Side-chain replacements in a nanobody against a DUF971 protein

The target is a DUF971 domain-containing protein from an Acidimicrobiia bacterium: MSTFPQRIEVNEGTRVDITWDDGTETSYPARQLRVACMCAGCREPVGQAALQALLAGDDPITITETALVGGYALRFVFGPDGHGTGVYPLEDLRAMTESTAQ

The starting binder is a nanobody, numbered sequentially along its chain: EVQLVESGGGLVQAGGSLRLFCAASGFTASRYLIAWLRQAPGKRREWVALIITESMIKYADSVKDRFTISRDNAKNTVSLQMNSLKPEDTAIYFCARIDSNDRVLWGQGTQVTVSS

Here is the predicted structure of the unmutated complex.
Amino acid sequence: MSTFPQRIEVNEGTRVDITWDDGTETSYPARQLRVACMCAGCREPVGQAALQALLAGDDPITITETALVGGYALRFVFGPDGHGTGVYPLEDLRAMTESTAQ
Amino acid sequence: EVQLVESGGGLVQAGGSLRLFCAASGFTASRYLIAWLRQAPGKRREWVALIITESMIKYADSVKDRFTISRDNAKNTVSLQMNSLKPEDTAIYFCARIDSNDRVLWGQGTQVTVSS
Repeated sequence: MSTFPQRIEVNEGTRVDITWDDGTETSYPARQLRVACMCAGCREPVGQAALQALLAGDDPITITETALVGGYALRFVFGPDGHGTGVYPLEDLRAMTESTAQ
Repeated sequence: EVQLVESGGGLVQAGGSLRLFCAASGFTASRYLIAWLRQAPGKRREWVALIITESMIKYADSVKDRFTISRDNAKNTVSLQMNSLKPEDTAIYFCARIDSNDRVLWGQGTQVTVSS
């Protein structure tokens, strides 16, 4: 439950790799993180249209910034759209990885 | 080989229900974001529902409260229960997985036709 990232690496801007304090390693494609954003803007009609384009398009999605929020979450800034209002609780990131782990 | 196969489509009267299935092979569906999209004739493909985790599910406003996405891990399938169907729900429905290389894996689609 209370695992914490020891290392956060943005690989080529397209993938976030996290090494957790329990020794596990997880990987998140930028598009997956962008699609998973649960911020208020992403729930509005404009955000829903953006989600549609993300799922239907092949254009690269990048991560241009990362930040730890209050010790309990990460925030990412995405390109090309500049979206940066999503907060990803560490628990949710861990759950996504358990759903995406090999 | 890695693939997604949709099934469950058909013809239904307005107000009726259908359940679509997305069967995954070559990978474990519960480990990926799985989405349903649809494409009506002459329209762009549009997002309908997606499941990220058991607690992270999104629906498009046009289907909210009528459609339910769910996952059966034992059968490695993702389902879309569609209730209160309307003629504007007529489309080819696709399931999709985001690839680890930032690509989208598509199924071949299943036709849903809702008549008045």

All structures and binding outcomes here are computed predictions, with none measured in the laboratory.

Think of the first variant, T53W with K58W and D102Q, as a large downgrade to predicted binding. In the starting binder, CDR2 Thr53 rests against target Ala95 and Met96, Lys58 hydrogen-bonds to the backbone of target Val35 and Cys37, and CDR3 Asp102 forms a salt bridge with target Arg31. The variant cannot be placed reliably, perhaps because the tryptophans crowd the interface or glutamine lacks the charge.

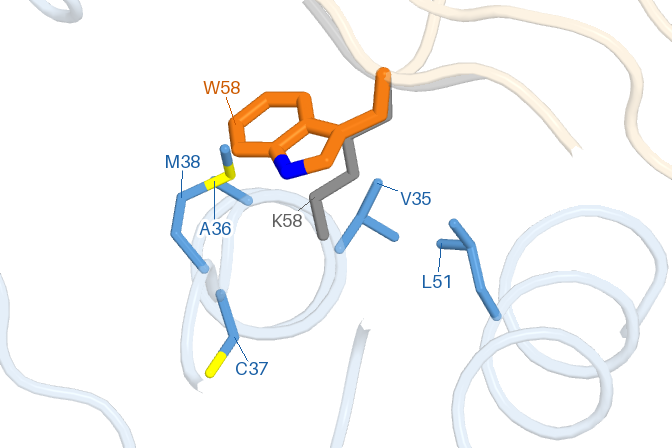
K58W overlaid on the earlier pose near target Val35, Cys37 and Met38, with the old side chain gray, the new one orange and target residues blue. Only one of the repeated predictions is pictured each time, with dashes for its possible hydrogen bonds; only those that persist from model to model count as bonds in the text.

Following L33T, I52N and V104I, the complex shows impaired predicted binding. The binder's Leu33, in CDR1, lies against helical target residues Gln32 and Val35, its Ile52 meets target Ala36 and Met96, and its Val104 only grazes the target. No dependable pose emerges, so the loss cannot be traced to one replacement.

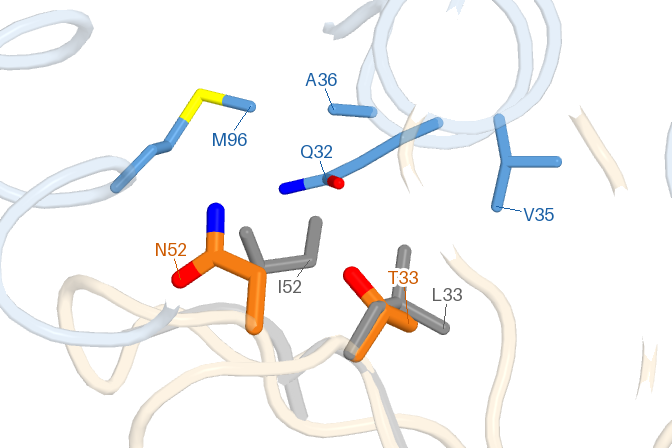
I52N and L33T overlaid near target Gln32, Val35 and Ala36.

It seems that L33H, I98F and D99L, placed together in the starting design, are strongly unfavorable to predicted binding. In CDR3, Ile98 fits against target Arg31 and Gln32, while Asp99 just brushes target Pro29. Rings at binder positions 33 and 98 may be too bulky beside the same helix, though the variant's placement is uncertain.

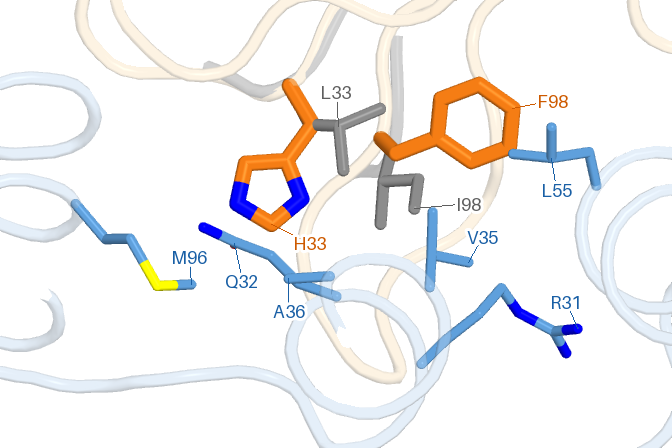
I98F and L33H overlaid near target Arg31, Gln32 and Val35.

Once L33D, I52V and K58R are introduced, the binder is predicted to hold the target far more loosely, with no credible pose. Aspartate would bring a charge beside nonpolar target Val35, valine shortens the reach toward target Ala36, and arginine reshapes a hydrogen-bond donor. Any of these could contribute.

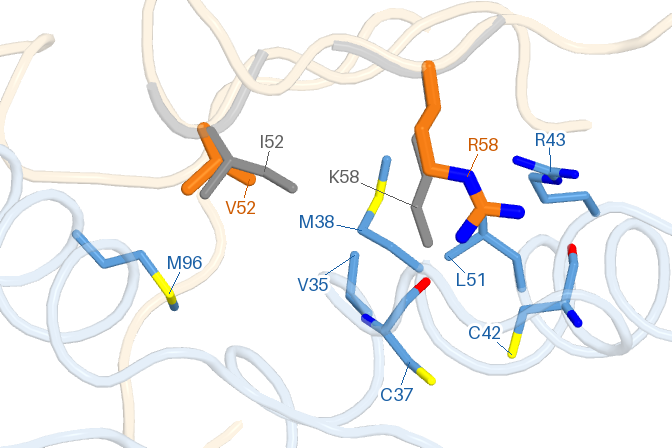
K58R and I52V overlaid near target Val35, Cys37 and Met38.

The predicted outcome for T28I with L33P, compared with the starting design, is a gain. Binder Thr28 has no stable contact, whereas Ile28 lies against target Glu98 and hydrogen-bonds to it through its own backbone. Pro33 keeps the contact with target Gln32 but gives up Val35. The binder's Tyr32, Met56 and Asp102 newly meet target Glu98, Met38 and Pro29, respectively. Proline restricts the backbone and may settle CDR1, although its effect is not isolated. Both replacements are carried forward.

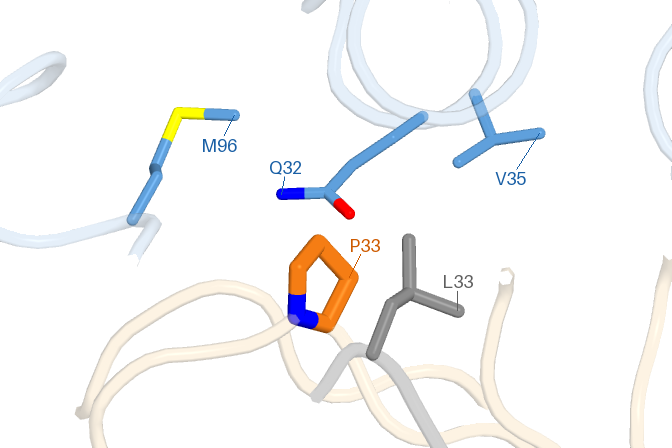
L33P beside target Gln32, Val35 and Met96.

Think of I52N, M56N and I57D together as a large predicted downgrade from the best design so far. In CDR2, Ile52 touches target Ala36, Met56 covers Met38 in a target loop, and Ile57 has no lasting partner. Losing the methionine pairing may matter, but no trustworthy pose is available to show it.

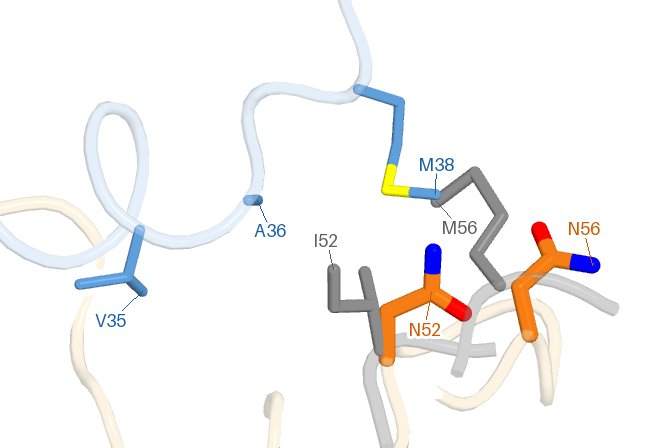
I52N and M56N overlaid near target Val35, Ala36 and Met38.

Following L50V, the complex shows essentially unchanged predicted binding. Leu50 in CDR2 sits against target Leu51, while the shorter valine only skims target Val35 and Leu51. A smaller aliphatic side chain appears tolerable here, but leucine is retained.

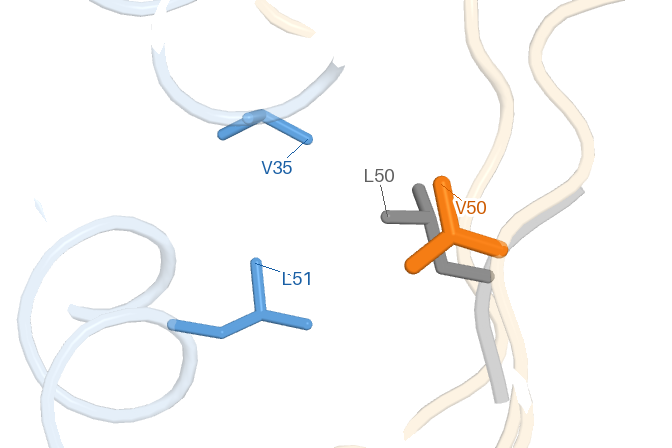
L50V beside target Val35 and Leu51.

It seems that K58N, placed alone in the best design so far, is strongly unfavorable to predicted binding. The binder's long lysine reaches the backbone of target Val35 and Cys37 and lies along Met38. Asparagine is probably too short to preserve those bonds in this setting, and the complex is not confidently modelled.

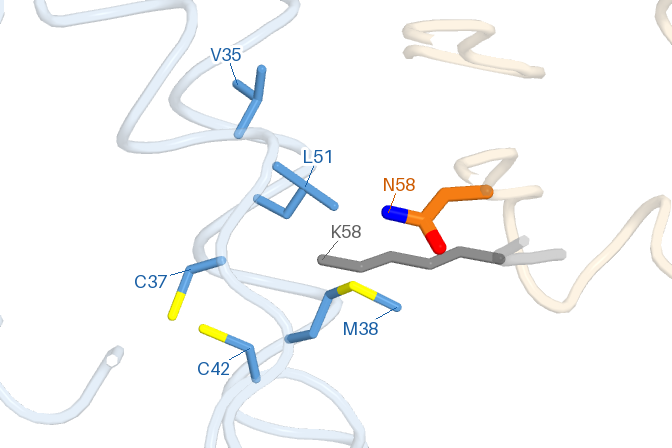
K58N near target Val35, Cys37, Met38 and Cys42.

Once S30P and D102I are introduced, the binder is expected to bind much more weakly, and its position becomes uncertain. Ser30 in CDR1 scarcely reaches target Ala95, but binder Asp102 hydrogen-bonds to the backbone of target Ala30 and Arg31. Isoleucine has no side-chain acceptor, which plausibly explains the loss, although the proline may share responsibility.

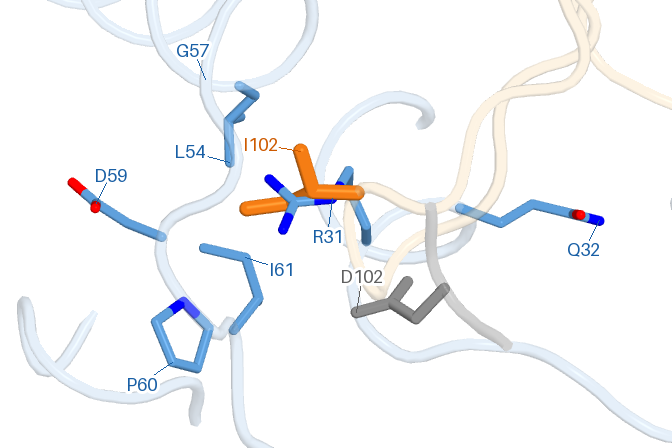
D102I overlaid near target Arg31, Gln32 and Ile61.

The predicted outcome for E54T, I57D and K58N, against the best design so far, is a gain. Binder position 54 has no consistent contact before or after. Asp57, unlike isoleucine, bonds through its backbone to target Arg43, and Asn58 bonds to the backbone of target Cys42 in place of lysine's partners. The binder's Tyr59 gains a backbone hydrogen bond to target Gln48, and its Leu37 reaches target Ala56, while its Trp47 loses packing against target Gln52. Since K58N alone is harmful, its neighbors presumably allow CDR2 to sit differently. All three are carried forward.

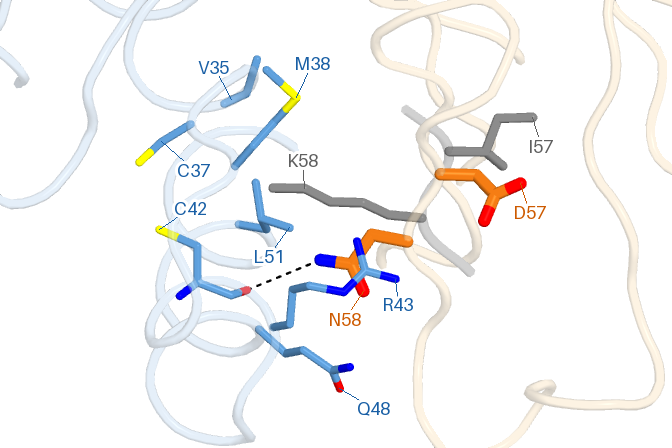
K58N and I57D near target Met38, Cys42 and Arg43.

Think of I28L, Y32R and P33E as a downgrade to predicted binding. Binder Leu28 loses hold of target Glu98. Binder Tyr32 hydrogen-bonds to target Thr97 and Glu98, whereas Arg32 merely leans on target Gln32 and Glu98, despite its complementary charge. Glu33 adds contact with target Val35, but the backbone bond between binder Arg31 and target Thr97 disappears. The loss likely reflects a weakened hydrogen-bond network around CDR1.

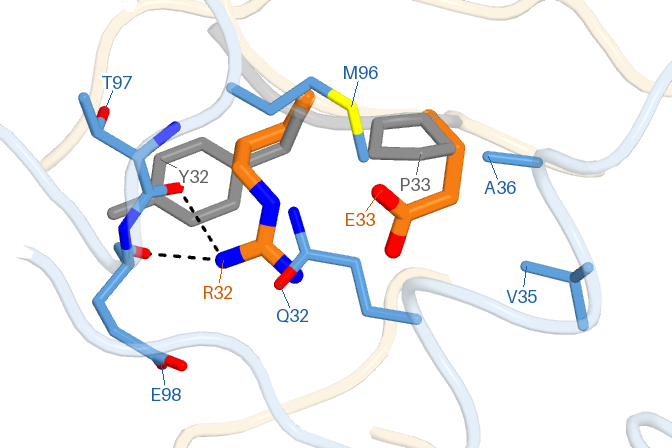
Y32R and P33E near target Gln32, Thr97 and Glu98.

Following Y32V and L50F, the complex shows severely impaired predicted binding and no reliable arrangement. Valine lacks the ring and hydroxyl that binder Tyr32 presents to target Thr97 and Glu98, and phenylalanine may overfill the space beside target Leu51.

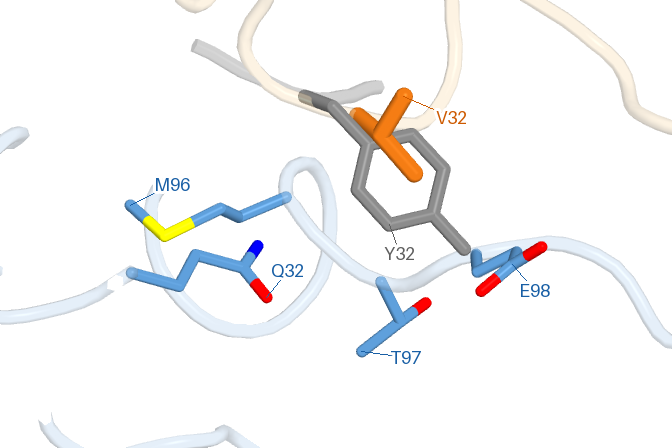
Y32V near target Met96, Thr97 and Glu98.

It seems that I28F with L50S, in the best design so far, is highly unfavorable to predicted binding. A ring replaces the isoleucine touching target Glu98, and a small polar group replaces the leucine touching target Leu51. Poor fit or lost hydrophobic contact could be responsible, but the pose is too doubtful to tell.

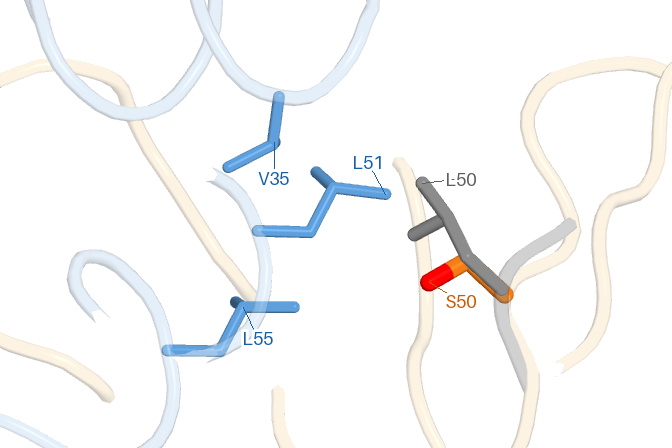
L50S overlaid near target Val35, Leu51 and Leu55.

Once Y32F, D57R and D102K are introduced, the binder is predicted to bind far more loosely, without a settled pose. Phenylalanine removes the hydroxyl near target Glu98, and the two charge reversals would put positive groups near target Arg43 and Arg31. Repulsion and lost hydrogen bonds are both plausible causes.

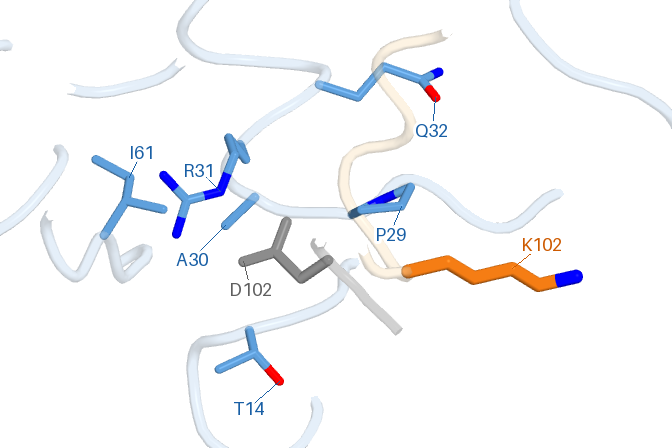
D102K overlaid near target Pro29, Ala30 and Arg31.

The predicted outcome for I28T, relative to the best design so far, is a wash. Binder Thr28 trades isoleucine's packing on target Glu98 for side-chain and backbone hydrogen bonds to it. This suggests that L33P supplies much of the earlier CDR1 gain. Isoleucine stays.

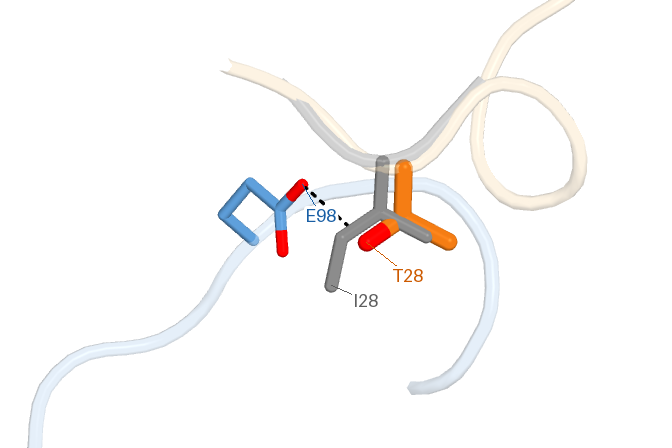
I28T beside target Glu98.

Think of I52N on its own as an upgrade to predicted binding. Binder Asn52 keeps isoleucine's contacts with target Ala36 and Met38 and adds a hydrogen bond to the Ala36 backbone, the likely source of the gain. Binder Pro33 now reaches target Ala36 too, and binder Leu50 shifts from target Leu51 to Val35. The earlier losses involving I52N may therefore stem from its companions or the different surrounding sequence. The replacement is kept.

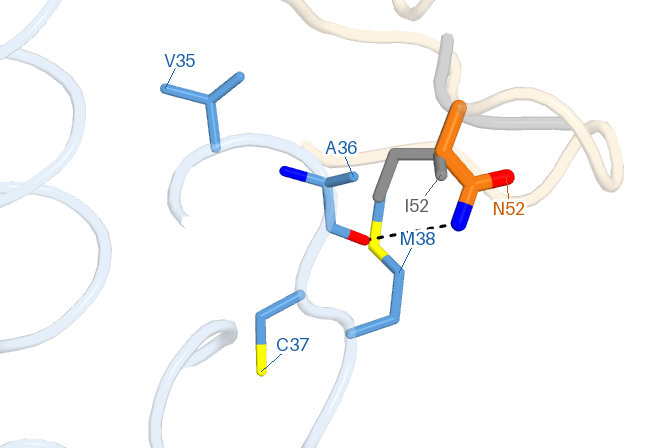
I52N beside target Val35, Ala36, Cys37 and Met38.

The best design overall carries T28I, L33P, I52N, E54T, I57D and K58N, and is predicted to bind far better than the start, with a confidently modelled interface: EVQLVESGGGLVQAGGSLRLFCAASGFIASRYPIAWLRQAPGKRREWVALINTTSMDNYADSVKDRFTISRDNAKNTVSLQMNSLKPEDTAIYFCARIDSNDRVLWGQGTQVTVSS

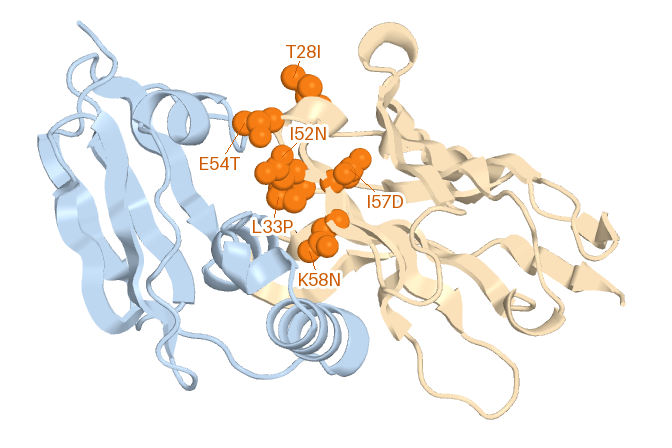
The final complex, with the target pale blue, the binder pale orange and changed side chains as orange spheres.

The predictions favor a binder that combines hydrogen bonds to the target's backbone with compact nonpolar contacts. In CDR1, they favor Pro33 against target Gln32 and Ala36, Tyr32 and Arg31 along the target loop around Thr97, and isoleucine or threonine at position 28. In CDR2, they favor Asn52 bonding to target Ala36, Met56 on target Met38, and leucine or valine at position 50. Asn58 is favored in the company of Thr54 and Asp57, but not alone. CDR3 retains Ile98 and the acidic Asp102 around target Arg31, while framework Leu37 and Trp47 cover the helical surface around target Leu55.

The predictions discourage replacing binder Tyr32 or Asp102, introducing rings at positions 28, 50, 53, 58 or 98, and placing positive charges near the target's arginines. These cautions rest on combined replacements and remain tentative, since a side chain disfavored in one setting can be favored in another.